# A nanobody against RPABC3, side chain by side chain

The target was RPABC3, a subunit of DNA-directed RNA polymerases I, II and III, from Nosematidae.

Target sequence: MILLNKKMVVSDIDKEGKLYSNVSRAYLKADDSTEIVLDYHSILLRISKDDVLYLQLFEGEEKVECEYQMNGMVYKIEDLDGRVEVWISFGGLLMIQKIAKDQIVGLNDRSRVSLAISKV

Starting nanobody, numbered sequentially along the chain: QVQLVESGGGVVQPGRSLRLSCAASGSVSGIEKMGWYRQAPGKQRELVASIYRDFSLTNYADSVKGRFTISRDNSKNTMYLQMNSLKPEDTAVYYCYAIQIPPYPGRNGRLYDYWGQGTQVTVSS

Predicted starting complex, target first:
Amino acid sequence: MILLNKKMVVSDIDKEGKLYSNVSRAYLKADDSTEIVLDYHSILLRISKDDVLYLQLFEGEEKVECEYQMNGMVYKIEDLDGRVEVWISFGGLLMIQKIAKDQIVGLNDRSRVSLAISKV
Amino acid sequence: QVQLVESGGGVVQPGRSLRLSCAASGSVSGIEKMGWYRQAPGKQRELVASIYRDFSLTNYADSVKGRFTISRDNSKNTMYLQMNSLKPEDTAVYYCYAIQIPPYPGRNGRLYDYWGQGTQVTVSS
């Protein structure tokens, strides 16, 4: 099941500094006000501010065609008055997704998910 | 282990202000989010406000927007809630809350939740 399939713009990278070498934090925005904060392996994925990324988030661990893929688990879904915040850990690399409530139908705590990323 | 200690609760008249504090201690690396929840008698616990380690990112319940301001001092591992224009409906026990991901490159990808003991806020004439 596809949970997100969206072009997003990198609005910032590492704006609060880095926690680890080889790990960066990207801040992503979409036209529909979807926001994502994403930790990623910066050696394996090379991106910069203003890049446009194509993101696919889906249930399962199936390998797909993309530049960069991580498998993880949903740890928390939190209601924010008409939007939800989804916390996903990819082996310790965090993704925080703030999206409209109706876009998470079928997603639950402990769901296994994959994130696939390609540059546009 | 992270310990959360709230302070600043009390009894105030409608229209007045209070400032709550929550100090985090222990193994505090990797606290990604702190927040305030509240629970009134006979009601479910609800999110009031939260703030991320990247403190430009905040959330507020609609019922407190414009009246409450959350802030965070990462150097002191302390979060604050400025509560202005208080209403009787704000009466509740306020709980500090934190989410931690231990520092990478640990092999465990777990999130850990922590709760404080709560502090009472009472708004009445």
């Amino acid at each position: 099941m596809i949970l997100l399939n969206k072009k997003m713009v990198v609005s910032d990278i590492d704006k609060e500094g880095k926690l680890y070498s080889n790990v960066s934090r990207a801040y992503l925005k979409a036209d529909d006000s979807t926001e994502i904060v994403l930790d990623y392996h910066s050696i394996l994925l090379r991106i910069s501010k203003d890049d446009v990324l194509y993101l696919q988030l889906f249930e399962g661990e199936e390998k797909v065609e993309c530049e960069y893929q991580m498998n993880g688990m949903v740890y928390k879904i939190e209601d924010l008055d008409g939007r939800v915040e989804v916390w996903i850990s990819f082996g310790g690399l965090l993704m925080i997704q703030k999206i409209a409530k109706d876009q998470i139908v079928g997603l639950n705590d402990r769901s296994r998910v994959s994130l696939a990323i390609s540059k546009v | 282990q992270v310990q959360l200690v709230e302070s600043g609760g009390g009894v105030v008249q409608p229209g007045r202000s209070l400032r709550l504090s929550c100090a985090a201690s222990g193994s505090v690396s990797g606290i990604e989010k702190m927040g305030w929840y509240r629970q009134a008698p006979g009601k479910q616990r609800e999110l009031v406000a939260s703030i991320y380690r990247d403190f430009s990112l905040t959330n507020y319940a609609d019922s407190v927007k414009g009246r409450f301001t959350i802030s965070r001092d990462n150097s002191k591992n302390t979060m604050y809630l400025q509560m202005n224009s208080l209403k009787p409906e704000d009466t509740a026990v306020y709980y500090c809350y934190a989410i931690q991901i231990p520092p990478y490159p640990g092999r465990n990808g777990r999130l850990y939740d922590y709760w404080g003991q709560g502090t009472q806020v009472t708004v009445s004439s």

All structures and effects on binding were computed, not measured.

## CDR3 and CDR2 on the target's strands

The first mutant, D113L, scored below the starting design, which remained the reference. In CDR3, Asp113 had formed a salt bridge with target Lys76. Leucine cannot pair with that charge, a likely cause, although the mutant could not be placed reliably on the target.

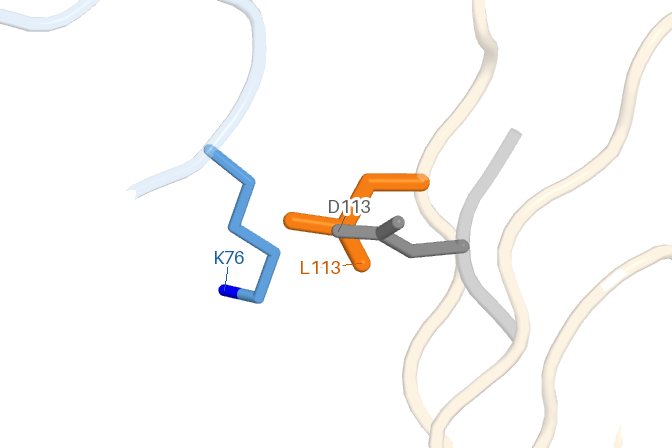
D113L beside target Lys76, with the old side chain gray, the new one orange and the target blue. Only one of the repeated predictions is pictured each time, with dashes for its possible hydrogen bonds; the text counts only contacts that most of the models share.

Together, L57I, Y104G and L111F were predicted to impair binding. Binder Leu57 had only grazed the target, whereas Tyr104 had lain against target Tyr20, Val23, His41 and Leu93, and Leu111 against target Tyr75 and Trp87. The new pose was uncertain, and no single substitution could be blamed.

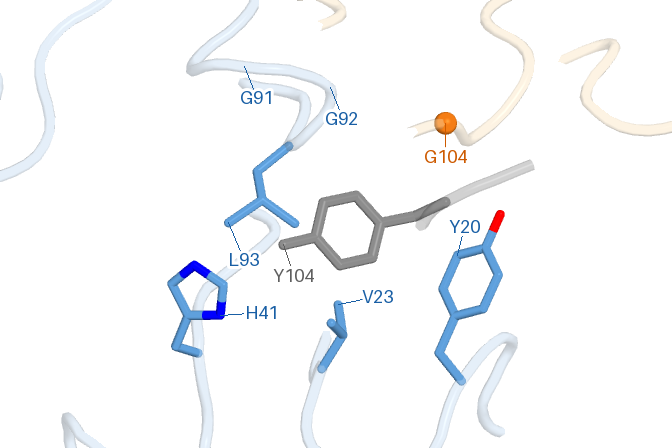
Y104G overlaid on the earlier pose, with target Tyr20, Val23, His41 and Leu93.

The pair L57W and I101Y scored far above the reference and replaced it. Trp57 hydrogen-bonded to target Glu35 and spread over target Ile36, Val37, Ile96 and Lys98. Tyr101 kept isoleucine's contact with target Leu94 and added hydrogen bonds to target Ser89 and the Gly92 backbone. Both rings plausibly filled space while offering a polar group, but their contributions were not separated.

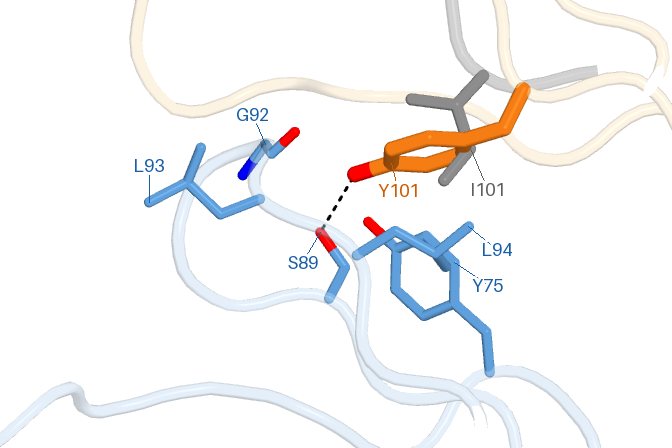
I101Y among target Tyr75, Ser89, Gly92, Leu93 and Leu94.

Y97H left predicted binding about the same and was not kept. Binder Tyr97 by now only brushed target Lys76, and histidine made no lasting contact, so there was apparently little to lose.

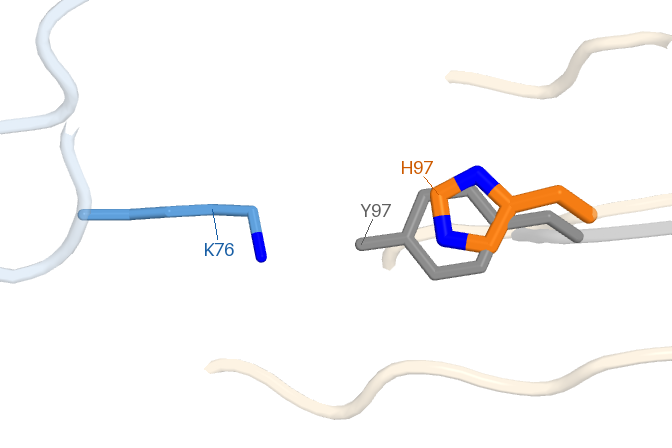
Y97H near target Lys76.

A mutant carrying I99Y, P103T and Y104G was predicted to improve binding and became the reference. Like isoleucine, Tyr99 rested on target Lys76 and Trp87, but it also hydrogen-bonded to target Glu78, a possible source of the gain. Thr103 loosened proline's contact with target Tyr20. Binder Tyr104 had already lost its steady contacts, so removing its ring probably cost little.

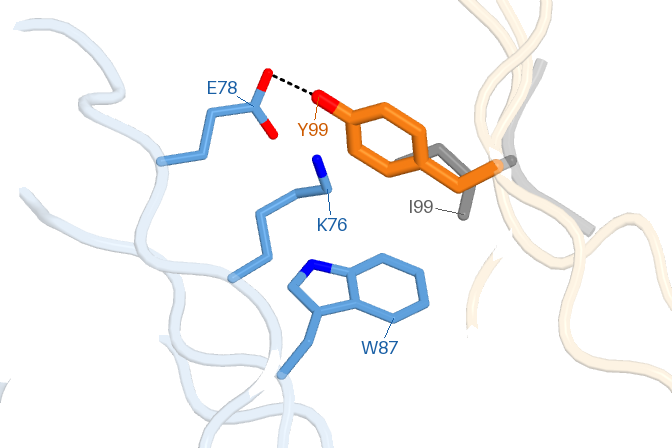
I99Y with target Lys76, Glu78 and Trp87.

## Around target Glu35 and Trp87

With W57Y and N59S, the design fell far below the reference and had no dependable pose. Trp57 had covered target Glu35, Val37, Ile96 and Lys98, and binder Asn59 had hydrogen-bonded to that lysine. The smaller replacements may have been unable to span the same surface.

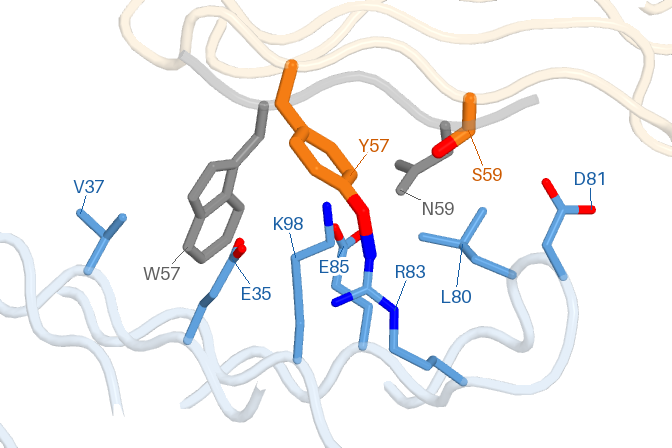
W57Y and N59S with target residues including Glu35, Val37 and Lys98.

S56D, Y99G and Y101H were predicted to impair binding severely. Asp56 lost serine's hydrogen bond to target Lys15, and Gly99 gave up all of tyrosine's contacts. His101 still bonded to target Ser89 but no longer to the Gly92 backbone, perhaps because histidine is shorter.

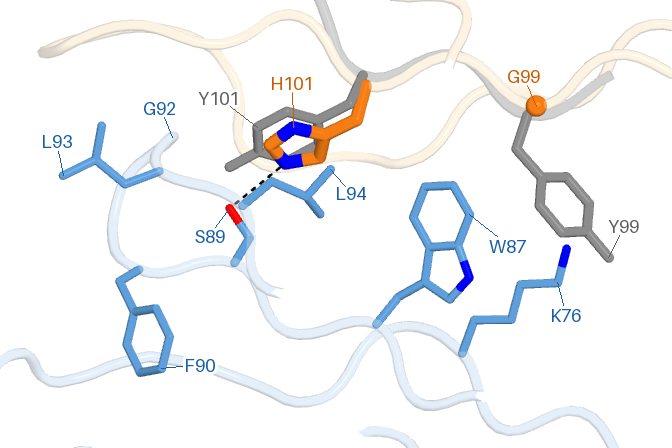
Y101H and Y99G with target Lys76, Trp87, Ser89, Gly92 and Leu94.

The combination Y97K, Y99N and L111V also scored far below the reference. Binder positions 97 and 99 both lost hydrogen bonds to target Glu78. Asn99 scarcely reached target Lys76 and Trp87, and Val111 lost leucine's contact with that lysine, suggesting that this patch needed more bulk.

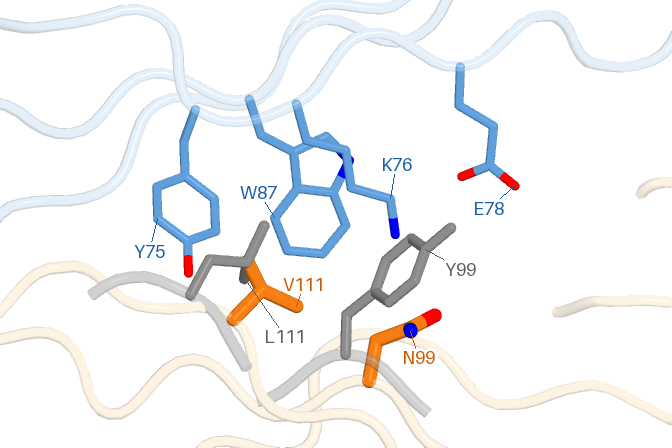
L111V and Y99N facing target Tyr75, Lys76, Glu78 and Trp87.

## The target loops at Leu19 and Gly92

S29F, S56D and R107Q scored above the reference and were carried forward. Neither Ser29 nor Arg107 had held a steady contact. Now Phe29 made hydrophobic contact with target Leu19, and the Gln107 backbone bonded to that of target Gly92. Asp56 again lost the bond to target Lys15, but binder Asp54 gained a salt bridge with target Arg25. Any of these gains could have contributed.

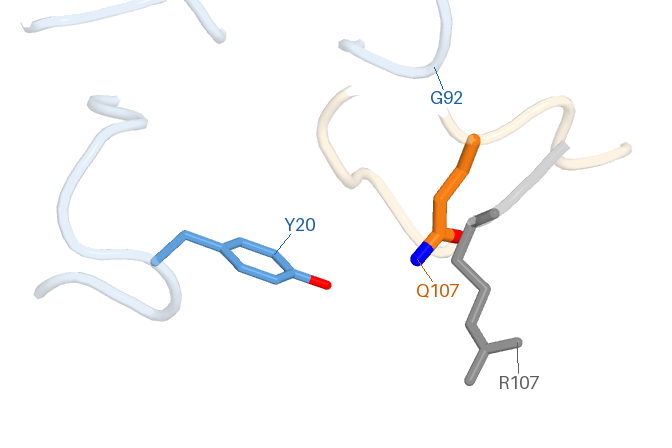
R107Q near target Tyr20 and Gly92.

On its own, N108P was predicted to improve binding, giving a new reference. Neither asparagine nor proline engaged the target steadily, so the effect was presumably indirect. Proline restricts the backbone and may have reshaped CDR3: Tyr101 gained packing and a hydrogen bond to the backbone of target Leu93, while binder Pro105 and Gly106 lost contacts.

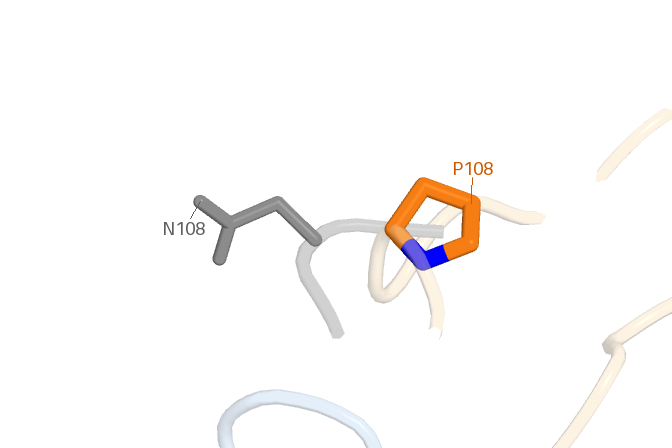
N108P, with no target residue near enough to draw.

## Target Arg25 and the surface under CDR3

A large predicted loss of binding followed E32D, Y99L and Y101R. Asp32 kept glutamate's charge but lost its salt bridge with target Arg25, probably for lack of reach. Of the tyrosines' extensive contacts, Leu99 retained only target Trp87 and Arg101 only target Leu94.

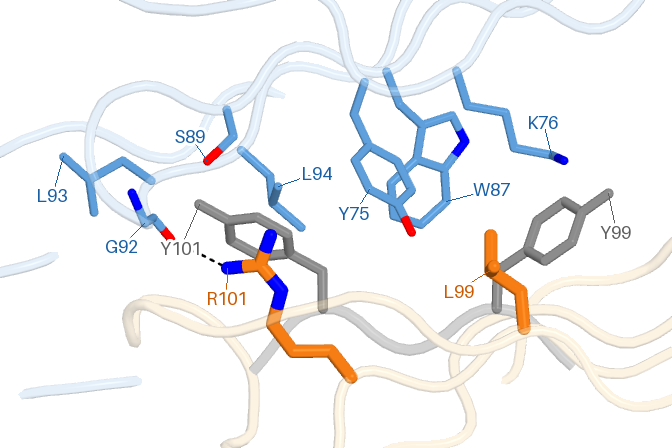
Y101R and Y99L with target Lys76, Trp87, Ser89, Gly92 and Leu94.

The mutant with F29L, G104V and G109R scored below the reference. Leu29 still touched target Leu19, and Val104 kept the backbone bond to target Gly92. However, Arg109 lost glycine's bond to target Ser89, and Tyr101 lost its bonds to target Gly92 and Leu93. Added bulk may have displaced the loop.

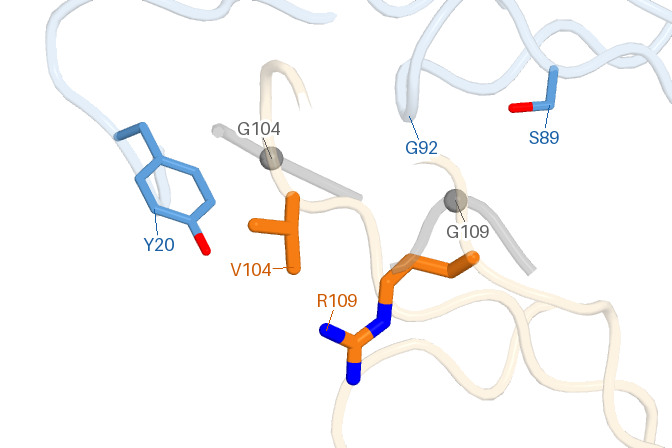
G104V and G109R near target Tyr20, Ser89 and Gly92.

K33L, D54R and Y101F were predicted to impair binding greatly, and no trustworthy pose emerged. Lys33 had formed salt bridges with target Glu78 and Glu85, which leucine cannot do. Arg54 reversed a charge that had paired with target Arg25, and Phe101 lacked tyrosine's hydrogen-bonding hydroxyl. Each was a plausible cause.

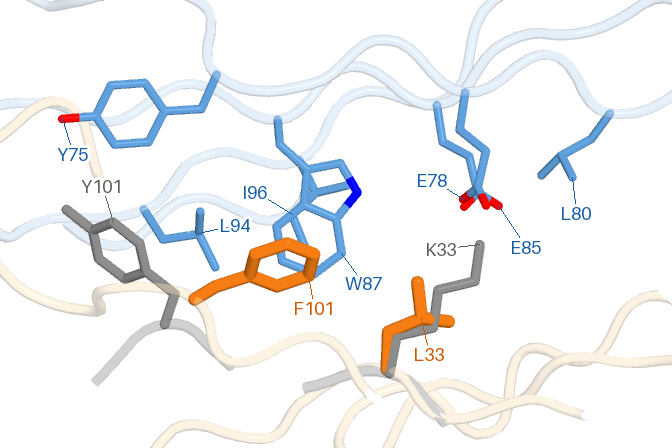
Y101F and K33L overlaid on the earlier pose, with target Glu78, Glu85, Trp87 and Leu94.

R53S, Y97K and G104S scored about level with the reference, which was retained. Ser53 removed a positive charge near target Arg25, Lys97 replaced a tyrosine that hardly reached target Glu78, and Ser104 preserved the backbone bond to target Gly92. Binder Tyr99 switched its hydrogen bond from target Glu78 to Lys76. These changes were either minor or offset one another.

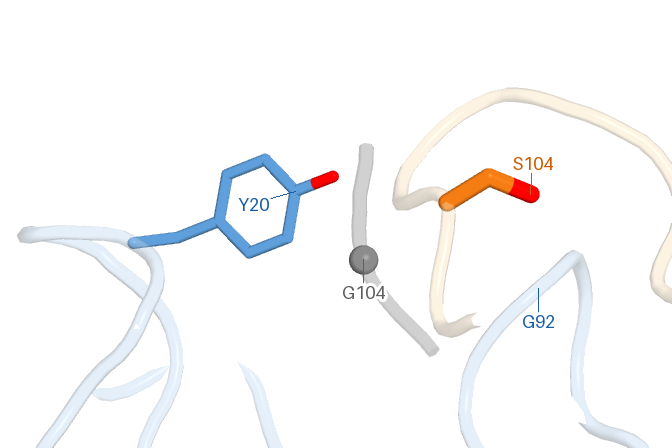
G104S beside target Tyr20 and Gly92.

Pairing Y101R with L111D put the design far below the reference, with no reliable placement. Tyr101 had covered target Leu93 and Leu94, and Leu111 the rings of target Tyr75 and Trp87. Charged groups are costly to remove from water and probably suited these nonpolar surfaces poorly.

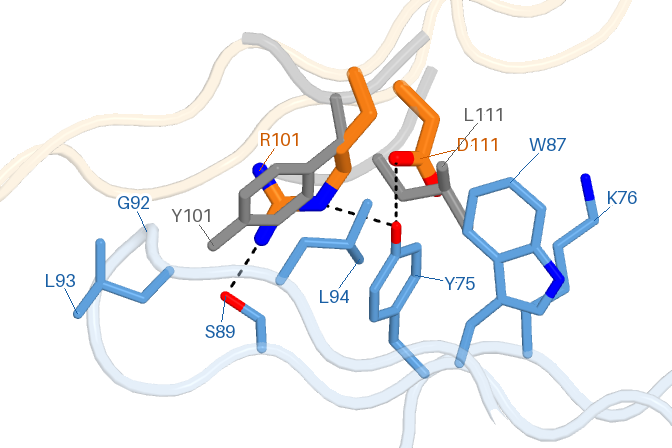
Y101R and L111D with target Tyr75, Lys76, Trp87, Leu93 and Leu94.

## The flanks at target Tyr27 and Lys76

D54S with W57L was predicted to impair binding sharply. Ser54 traded the salt bridge with target Arg25 for a hydrogen bond and let go of target Glu16 and Tyr27. Leu57 touched only target Glu35, without hydrogen-bonding to it, again suggesting that tryptophan's broad ring mattered.

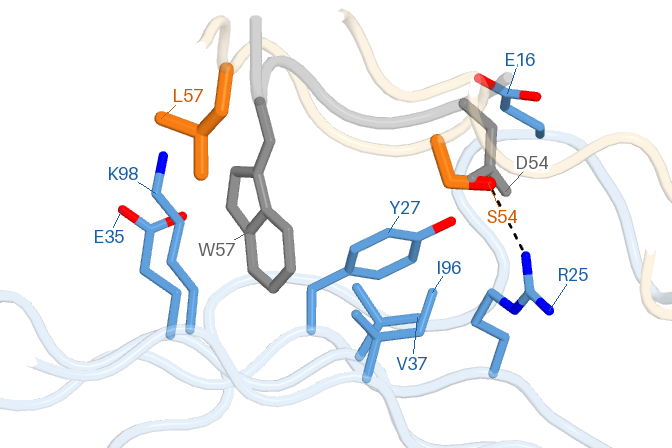
W57L and D54S with target Arg25, Tyr27, Glu35, Val37, Ile96 and Lys98.

The substitutions Y97N, G109S and L111K scored far below the reference. Binder position 97 had little contact to lose, while Ser109 bonded to target Ser89 but no longer to Tyr75. Lys111 engaged target Tyr75 but lost leucine's packing against target Lys76 and Trp87, possibly through repulsion between the lysines.

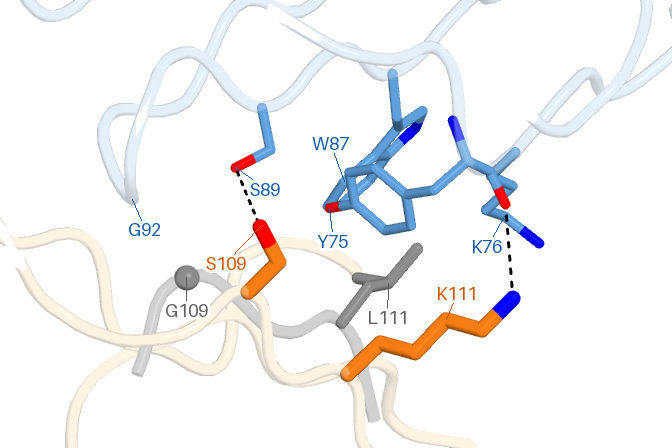
L111K and G109S with target Tyr75, Lys76, Trp87 and Ser89.

For T58S with D113S, the prediction was greatly impaired binding. Ser113 lost the salt bridge with target Lys76, echoing D113L. Neither residue at binder position 58 made steady contact, but neighbouring Trp57 lost packing against target Val37 and Gln97, so T58S may also have contributed.

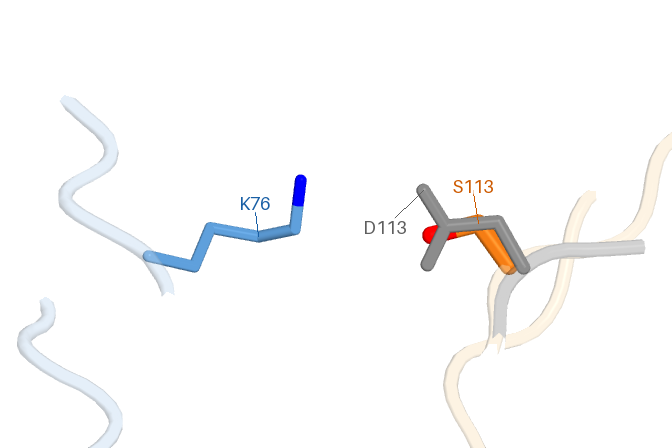
D113S beside target Lys76.

## The whole interface

The best design was the reference established by N108P, which scored far above the start and had a confidently predicted interface. It carried S29F, S56D, L57W, I99Y, I101Y, P103T, Y104G, R107Q and N108P.

Final sequence: QVQLVESGGGVVQPGRSLRLSCAASGSVFGIEKMGWYRQAPGKQRELVASIYRDFDWTNYADSVKGRFTISRDNSKNTMYLQMNSLKPEDTAVYYCYAYQYPTGPGQPGRLYDYWGQGTQVTVSS

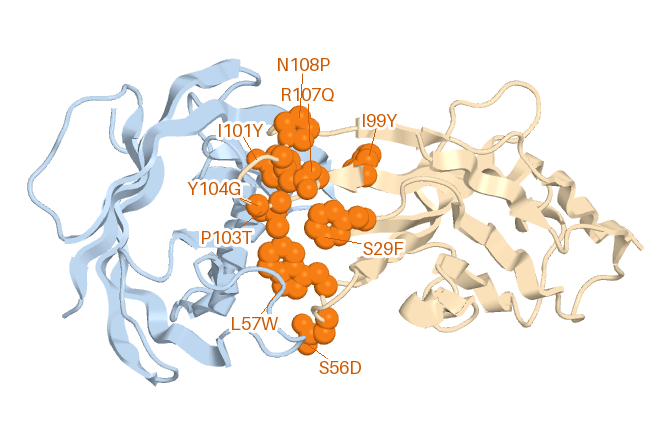
The final complex, with the target pale blue, the binder pale orange and side chains that differ from the start as orange spheres.

The predictions favored large aromatic side chains that also hydrogen-bond: Trp57 between target Glu35 and Lys98, Tyr99 at target Glu78 and Trp87, and Tyr101 along target Ser89 to Leu94. They also favored nonpolar Leu111 over target Tyr75 and Trp87, and proline at binder position 108. Complementary charges surrounded this packing, with Glu32 and Asp54 at target Arg25, Lys33 at target Glu78 and Glu85, and Asp113 at target Lys76.

Binder positions 53 and 97 appeared tolerant. The predictions disfavored mutants that shrank the three aromatics, put a charge at 101 or 111, replaced Gly109 or gave up those salt bridges. Because most substitutions came in groups, these preferences were inferences, best isolated for Pro108 and Asp113.